The target is a streptococcal protein annotated as containing the C-terminal domain of the group II intron-interrupted relaxase LtrB. Its binding site is mostly helical. The nonpolar side chains of I45, L49, M136, F137, V140, F146 and F150 lie among charged ones such as K41, K132, K139, D143 and K149, and the site continues along the end of the chain to E157.

Target sequence: MIRQLTNDSRVIPYRRPTVKSLQEKITEINLFIELTEADKKYQDIKDELVKEIAEIDIKLNQINEKIANLNKMAEVLINLKSEDVSSRKLARYDFLKLNLPESITVEQVSEEIRAFQEELNHYLYEYENLIKNLEMFVKVLNDKDFDKKFSIEILLE

Starting binder sequence: MREGLSREDRRLFEIGKRMIRENFPDYSEEQVERIAYELLQYNRKLGGPPDAFEFLVDMFVQIRKQ

Structure prediction before any mutation:
């Protein structure tokens, strides 16, 4: 099971968008809103997007931490049965240090990893959609014609 | 029916019309169609993916409701 997990083609490493890139986009939006004296409605849209992104980012980080801890547990359980004496001794020490239940199995840990990986994929999909919305929002603000066209001109005829 | 709309764009067009109709019941059908079409073309002009179209329509709705 664990060797299957380490070589499993279904395991796609989570690559979090860089914090620097997200902060740069948020800063750009704030400066544009300030410079254009944009209406409160644009600030409300920004605040909602930033809030949603932050909430999903927290969930992604929590799930990643859980998966990392489960992977450590799985490694300990496998090494308890290693043919290498040094590996078994270290694994016994780590088992006791982590206060793992005596009945825990690698199969149980692997099932939990799979469940959290599915949850991770769900929130990654939502996160990617929010980033696409943020990118569209930035494009709309930089275009400067949106207000004129959709606040004034579109209804004149 | 506007010529040149792909099947995906026609689907998005109908979604946009529904969103505008639901939020602005006083708009005429001609206005709803014009707004949905122009938002769809705007999304394509900016290189937006189809997934971002509903966000763009929601932006229009929020901007106009104030």
């Amino acid at each position: 099971m664990i060797r299957q997990l380490t070589n499993d083609s279904r395991v796609i490493p989570y690559r979090r968008p860089t914090v620097k890139s997200l902060q740069e986009k948020i800063t750009e939006i704030n400066l544009f809103i300030e410079l254009t004296e944009a209406d409160k409605k644009y600030q409300d849209i920004k605040d909602e997007l930033v809030k949603e992104i932050a909430e999903i980012d927290i969930k992604l980080n929590q799930i990643n931490e859980k998966i990392a801890n489960l992977n450590k547990m799985a490694e300990v359980l496998i090494n308890l049965k290693s043919e290498d004496v040094s590996s078994r001794k270290l694994a016994r020490y780590d088992f006791l240090k982590l206060n793992l239940p005596e009945s825990i199995t690698v199969e149980q840990v692997s099932e939990e990893i799979r469940a959290f990986q599915e949850e991770l994929n769900h929130y990654l999909y939502e996160y990617e959609n929010l980033i696409k919305n943020l990118e569209m929002f930035v494009k709309v603000l930089n275009d400067k014609d949106f207000d004129k066209k959709f606040s004034i001109e579109i209804l004149l005829e | 029916m506007r010529e040149g709309l792909s099947r995906e764009d026609r689907r998005l067009f109908e979604i946009g019309k529904r969103m505008i109709r639901e939020n602005f019941p006083d708009y005429s059908e001609e206005q709803v169609e014009r707004i949905a079409y122009e938002l769809l073309q705007y999304n394509r002009k900016l290189g937006g993916p189809p997934d971002a179209f509903e966000f763009l329509v929601d932006m229009f709705v929020q901007i106009r409701k104030q």

This 66-residue minibinder meets the target mainly through its second and third helices. Every structure and every change in binding described here comes from computation, not measurement. Each mutant is built on the running best, initially the starting design, and all mutations are in the binder.

In the E38→P/Y42→F variant, the bond with the target is predicted to be much weaker than in the running best. Both positions lie in helix 2, where E38 forms a salt bridge with target K149 and binder Y42 hydrogen-bonds to target D143. The mutant has no reliable pose. Proline tends to disrupt a helix and phenylalanine lacks tyrosine's hydroxyl, so either could be responsible.

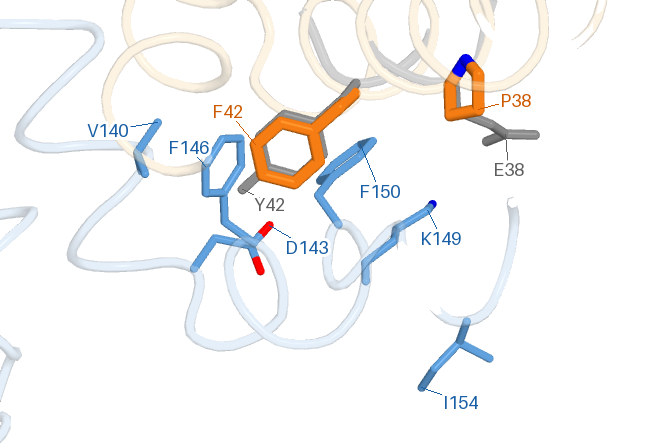
Y42→F and E38→P near target D143, F146, K149 and F150, with old side chains gray, new ones orange and target residues blue. Each close-up shows one of several predicted models, with close polar atoms joined by dashes; only those that persist from model to model count as bonds in the text.

Basically, M59→Q/R64→Y pushes predicted binding sharply downward. In helix 3, M59 rests against target Y42, I45, F137 and V140, while R64 hydrogen-bonds to the backbone of target S151. The mutant cannot be placed with confidence. A polar amide probably suits the oily surroundings of position 59 poorly, though the tyrosine may contribute too.

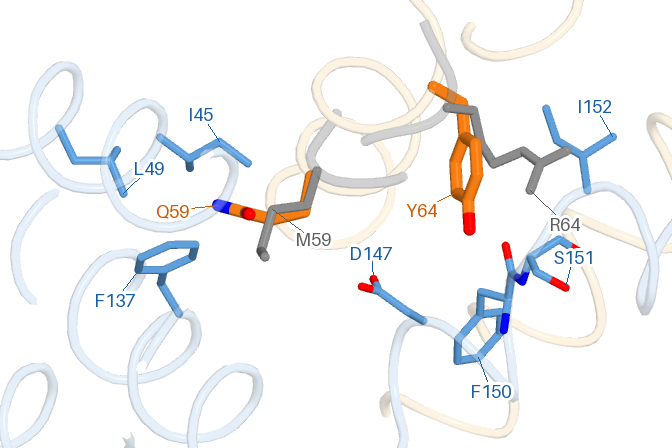
R64→Y and M59→Q with target I45, F137, F150 and S151.

Against the target, the Q31→R/G48→Y variant is predicted to perform far worse than the running best. Both original residues only graze the target. R31, in helix 2, gains a salt bridge with target E157, and Y48, in the loop that follows, lies against target E135, M136 and K139. However, binder L46 loses its backbone hydrogen bond to target K139, and binder R34 and E38 stop packing against target I154. The new contacts may come at the expense of the existing fit.

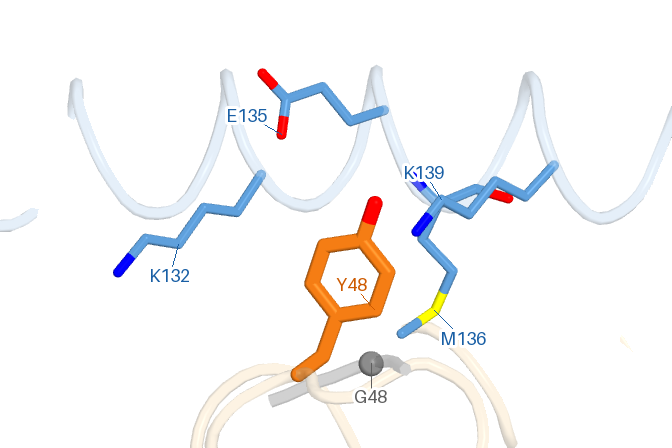
G48→Y beside target K132, E135, M136 and K139.

With L46→K/L56→R, the modelled bond is much weaker. L46 in helix 2 covers target M136, K139 and V140, and L56 in helix 3 touches target F146. No dependable pose emerges, plausibly because two positive charges now face largely nonpolar surface, one of them close to a target lysine.

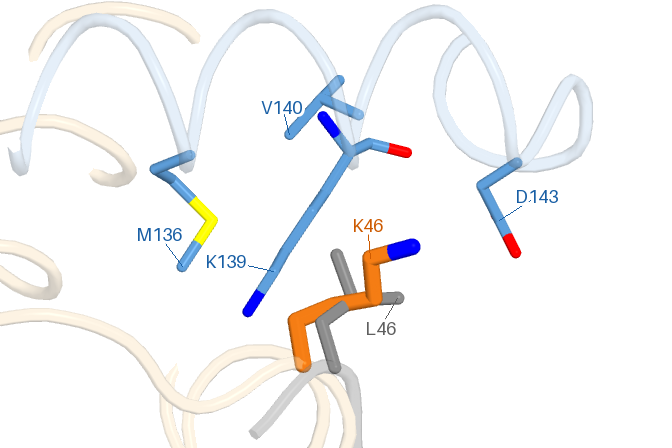
L46→K, laid onto the earlier design's pose, near target M136, K139, V140 and D143.

A52→L/F60→L drives predicted binding steeply down. In helix 3, A52 touches target M136 and F60 touches target F150. The leucines keep these partners, with L52 also reaching target K132 and N133, and L60 target F146. Yet binder Y27 and R34 lose their hold on target L155 and I154, respectively. Extra bulk at 52 or the missing ring at 60 may shift how the binder sits.

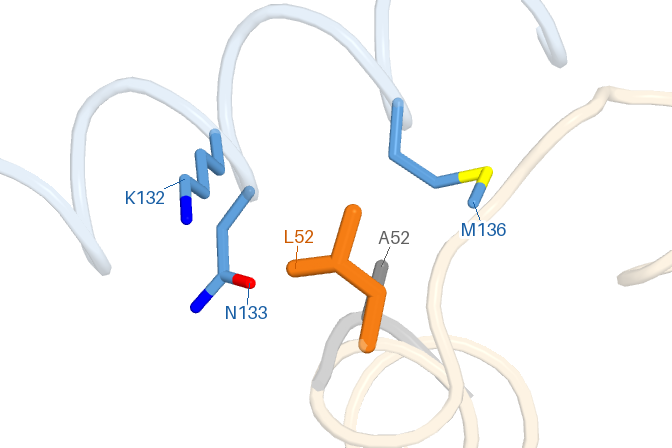
A52→L next to target K132, N133 and M136.

The E38→Q/F55→L variant is expected to perform far worse than the running best. Q38 gives up the salt bridge with target K149. In helix 3, F55 spans target I45, L49, N133, M136 and F137, whereas the smaller leucine no longer reaches I45 or M136. Poorer filling of this hydrophobic patch is a likely cost, although the two mutations are not tested apart.

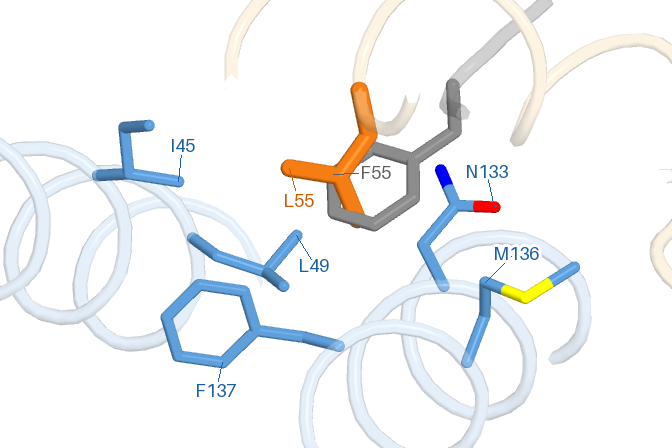
F55→L among target I45, L49, N133, M136 and F137.

In the Y42→R/N43→A/A52→W variant, the computed bond is much weaker, and the pose is too uncertain to read. Arginine replaces the binder tyrosine that bonds to target D143 and lies against target F146 and F150. N43 hardly reaches target M136, while A52 sits against it. Losing the ring at 42 or forcing a large one in at 52 could each spoil the fit.

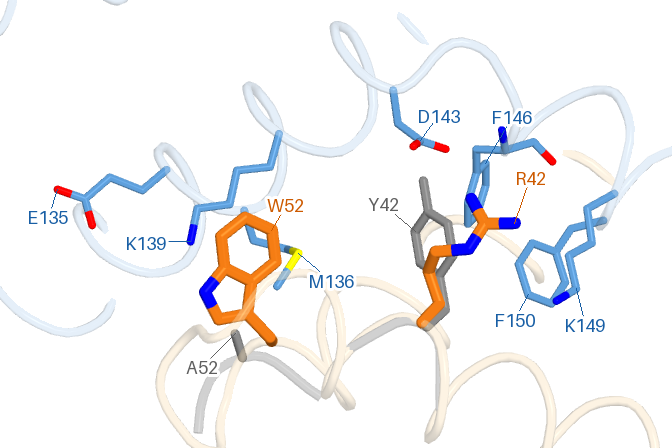
Y42→R and A52→W, laid onto the earlier design's pose, with target M136, D143, F146 and F150.

Basically, G47→E/D51→E pushes predicted binding upward. G47, in the loop between helices 2 and 3, only brushes target K139, whereas E47 makes a backbone hydrogen bond to it. E51 in helix 3 keeps the salt bridge that aspartate made with target K132. Acidic side chains suit this lysine-bearing edge, and the longer glutamate may reach its partner more comfortably, but neither mutation can be credited alone. Both are carried forward in the new running best.

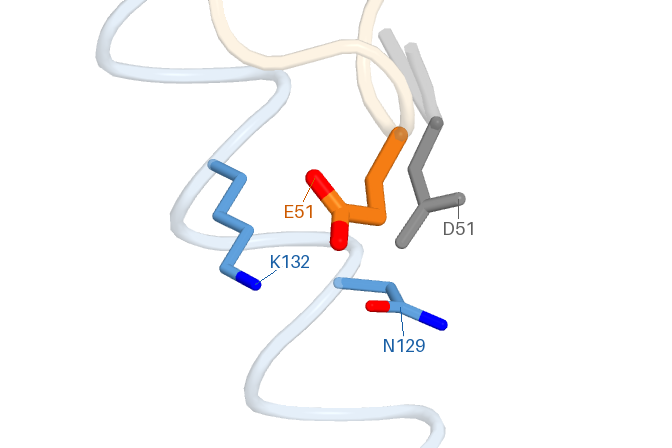
D51→E with target N129 and K132.

Against the target, L39→Q/G48→E/I63→Q is predicted to perform far worse. L39 in helix 2 packs against target F146 and F150, I63 in helix 3 meets target K41 and Y42, and loop residue G48 makes little contact. No convincing complex is found. The glutamines probably serve the aromatic surface less well, and the loop may miss glycine's flexibility.

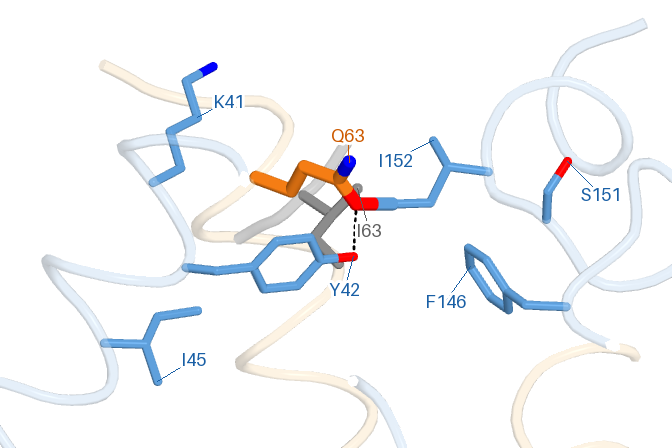
I63→Q near target K41, Y42, I45 and F146.

In the E38→K/N43→H/R64→N variant, the bond with the target is predicted to be stronger than in the running best. K38 abandons the salt bridge with target K149 and lies against target L155, so that bridge is evidently dispensable. H43 settles onto target M136, which asparagine scarcely reached. Where R64 bonded to the backbone of target S151, the shorter N64 bonds to the backbone of target F150 and I152.

Binder F24 and Y27 now also touch target I152, and binder Q31 touches target L156, while binder L39 and Y42 leave target F146. The end of the target chain appears to be held in a new arrangement, which may explain the gain. All three mutations are carried forward, and this becomes the running best.

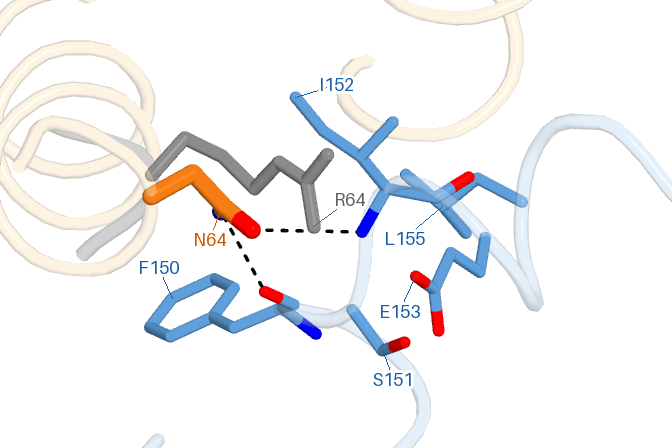
R64→N alongside target F150, S151, I152 and L155.

R34→M/F55→A sends predicted binding sharply downward. M34 in helix 2 still touches target L156 but cannot make arginine's hydrogen bonds to the backbone of target L155 and E157. Of the partners of F55, alanine retains only target N133. As with leucine, shrinking position 55 probably leaves nonpolar surface uncovered, here compounded by the lost hydrogen bonds.

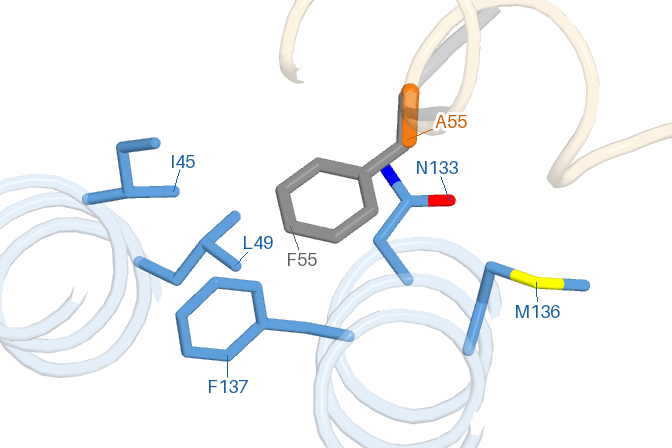
F55→A facing target I45, L49, N133, M136 and F137.

The L39→Y/M59→H variant performs far worse in the prediction and has no trustworthy pose. In the running best, L39 and M59 both touch target F150, and M59 also fits among target Y42, I45, F137 and V140. Rigid rings bearing polar groups may fit these spaces badly. Both positions have also appeared in losing mutants as glutamine, which suggests a preference for nonpolar chains.

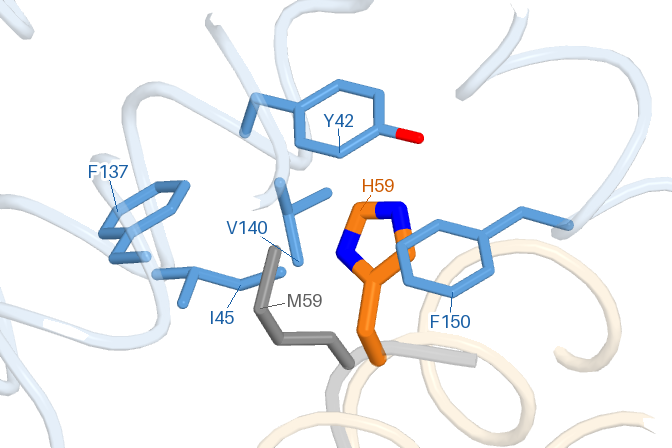
M59→H, laid onto the earlier design's pose, among target Y42, I45, F137, V140 and F150.

In the Q62→K/I63→F variant, the predicted bond is about as strong as in the running best. Near the end of helix 3, K62 keeps glutamine's contact with target I45 and adds a backbone hydrogen bond to target K41. F63 retains target K41 and Y42 and spreads to target D39, I45, F146 and D147. However, binder positions 56, 59 and 63 all lose target F150. The gains and losses seem to cancel, and the running best stays unchanged.

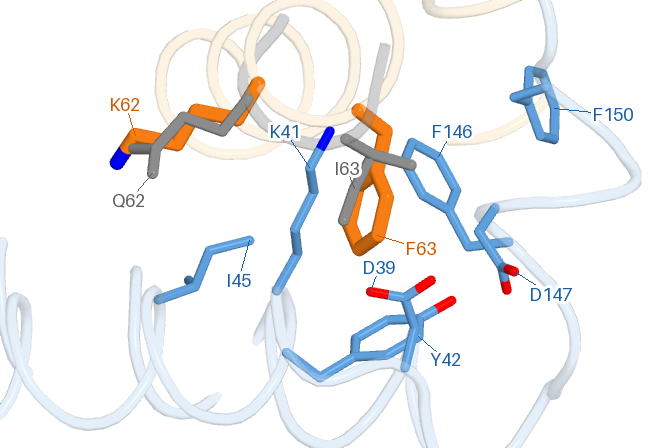
I63→F and Q62→K with target K41, Y42, I45, F146 and F150.

Basically, I15→L/E47→G/N64→E pushes computed binding downward. Position 15 in helix 1 has no stable contact with the target before or after, and position 47 now only skims target K139 with either residue. E64 keeps the hydrogen bond to the backbone of target I152 but loses the one to F150, and binder F24 slips off target I152. Asparagine's amide can donate hydrogen bonds as well as accept them, which a carboxylate cannot, and that may account for part of the drop.

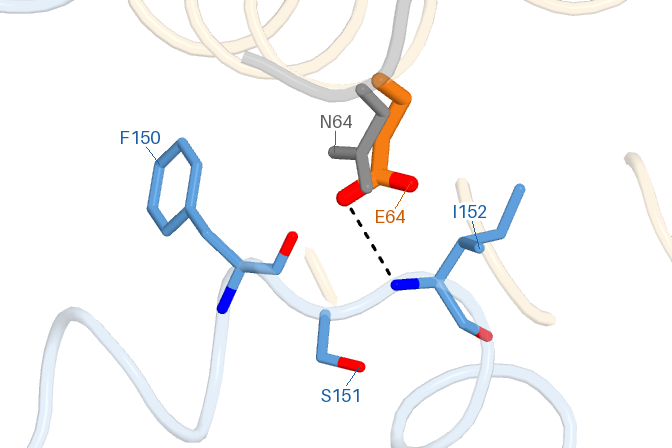
N64→E beside target F150, S151 and I152.

Against the target, Q31→D/Y42→F/L56→D is expected to perform far worse, with no well-defined pose. Q31 normally touches target L156, and L56 lies against target M136 and F150, so both aspartates put charge next to nonpolar partners. F42 again removes the hydroxyl that bonds to target D143. Any of these could undermine the interface.

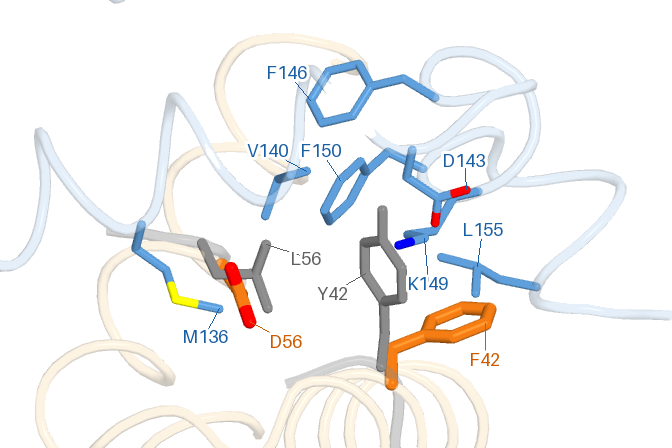
Y42→F and L56→D with target M136, D143, F146 and F150.

With Q31→R/L56→I/Q62→A, the modelled bond is weaker than in the running best. R31 leaves target L156 and, this time, finds no lasting partner. I56 keeps target M136 but loses F150, while A62 still touches target I45. Binder R34 and I35 also stop packing against target L156. Leucine's shape may matter at 56, but the looser hold on the target's tail is an equally plausible cause.

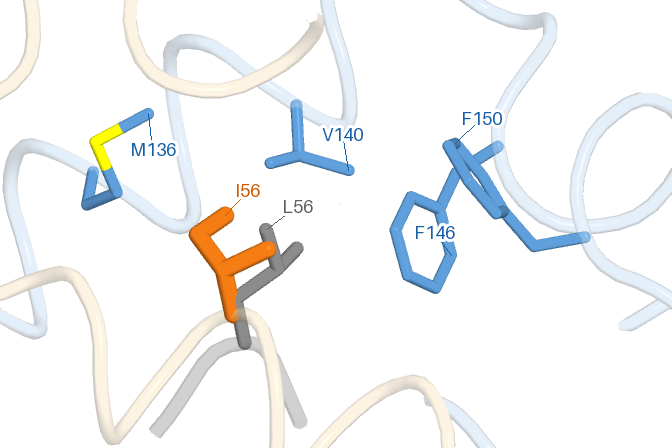
L56→I near target M136, V140, F146 and F150.

F55→Y/L56→R/K65→L pushes predicted binding a long way down, and no credible pose remains. Tyrosine adds a hydroxyl to the ring that covers target I45, L49 and F137, and arginine brings charge to target M136 and F150. K65, in the binder's terminal loop, bonds to target K41 through backbone, which leucine could in principle preserve. The polar groups at 55 and 56 are therefore the likelier culprits.

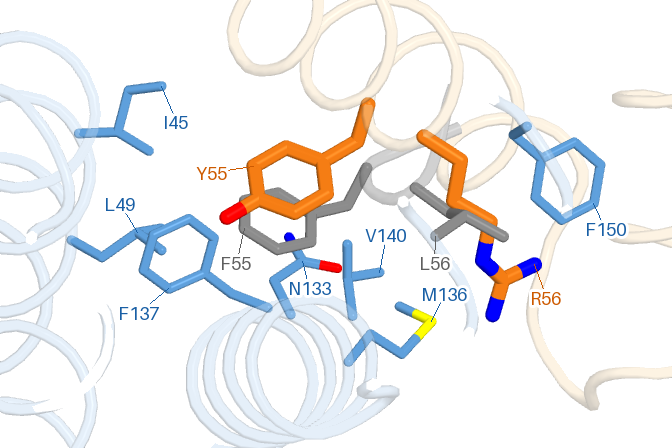
F55→Y and L56→R with target I45, L49, M136, F137 and F150.

The R34→D/H43→L/E51→P variant is predicted to perform worse than the running best. D34 loses arginine's hydrogen bonds to the target's tail and makes no consistent contact. L43 touches target M136 much as histidine does. P51 stays against target K132 but gives up the salt bridge and the contact with target N129. The missing polar links at 34 and 51 offer the simplest explanation.

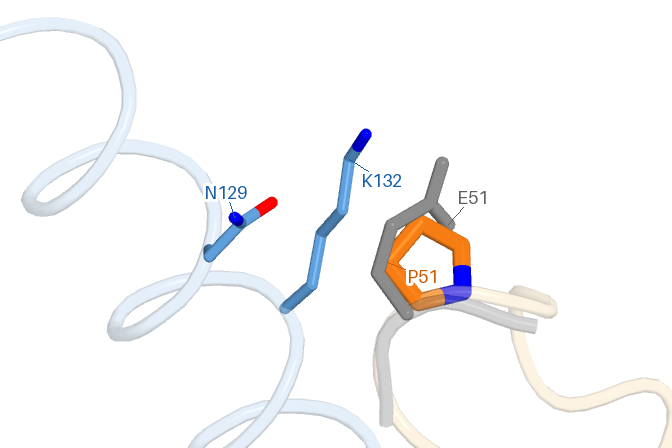
E51→P next to target N129 and K132.

In the E51→A/A52→M variant, the bond with the target is predicted to be much weaker, and the binder's placement is uncertain. Alanine cannot pair with target K132 as E51 does, and methionine needs more room beside target M136 than A52. Leucine and tryptophan at 52 also belong to much poorer mutants, hinting that this position should stay small.

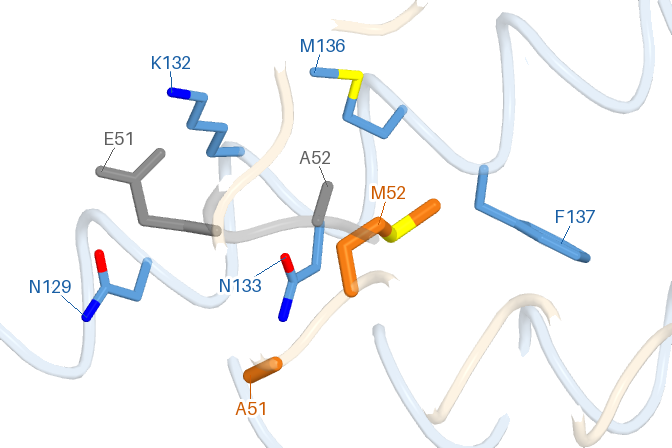
A52→M and E51→A with target N129, K132, N133 and M136.

The best design overall carries E38→K/N43→H/G47→E/D51→E/R64→N. Its predicted binding is far better than that of the starting design, and its interface is modelled with confidence.

Final binder sequence: MREGLSREDRRLFEIGKRMIRENFPDYSEEQVERIAYKLLQYHRKLEGPPEAFEFLVDMFVQINKQ

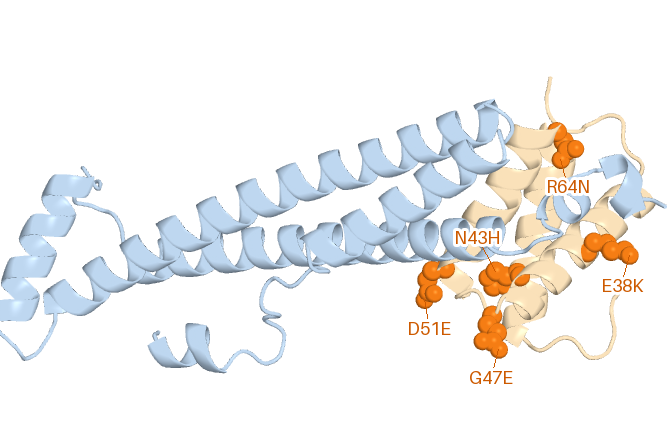
The whole final complex, with the target pale blue, the binder pale orange and the side chains that differ from the start as orange spheres.

For this target, the predictions favor a close-fitting nonpolar center with polar links around it, although every mutant combines mutations and the preferences of single positions remain inferences. The center wants a large hydrophobic ring at binder position 55, over target I45, L49, M136 and F137, and a flexible nonpolar chain such as methionine at 59. It also favors leucines at binder positions 39, 46 and 56 against target F150, V140 and M136, phenylalanine at 60, and a small residue at 52. Binder position 63 accepts isoleucine or, alongside K62, phenylalanine.

Around the edge, the predictions favor binder Y42 bonding to target D143, an acid at binder position 51 facing target K132, and binder R34 and N64 holding the backbone of the target's tail. Binder K38, H43 and E47 belong to the improved combinations without individual credit. The changes to avoid are charged or polar groups in the center, a smaller side chain at 55, added bulk at 52, proline within helix 2, and new contacts that displace established ones.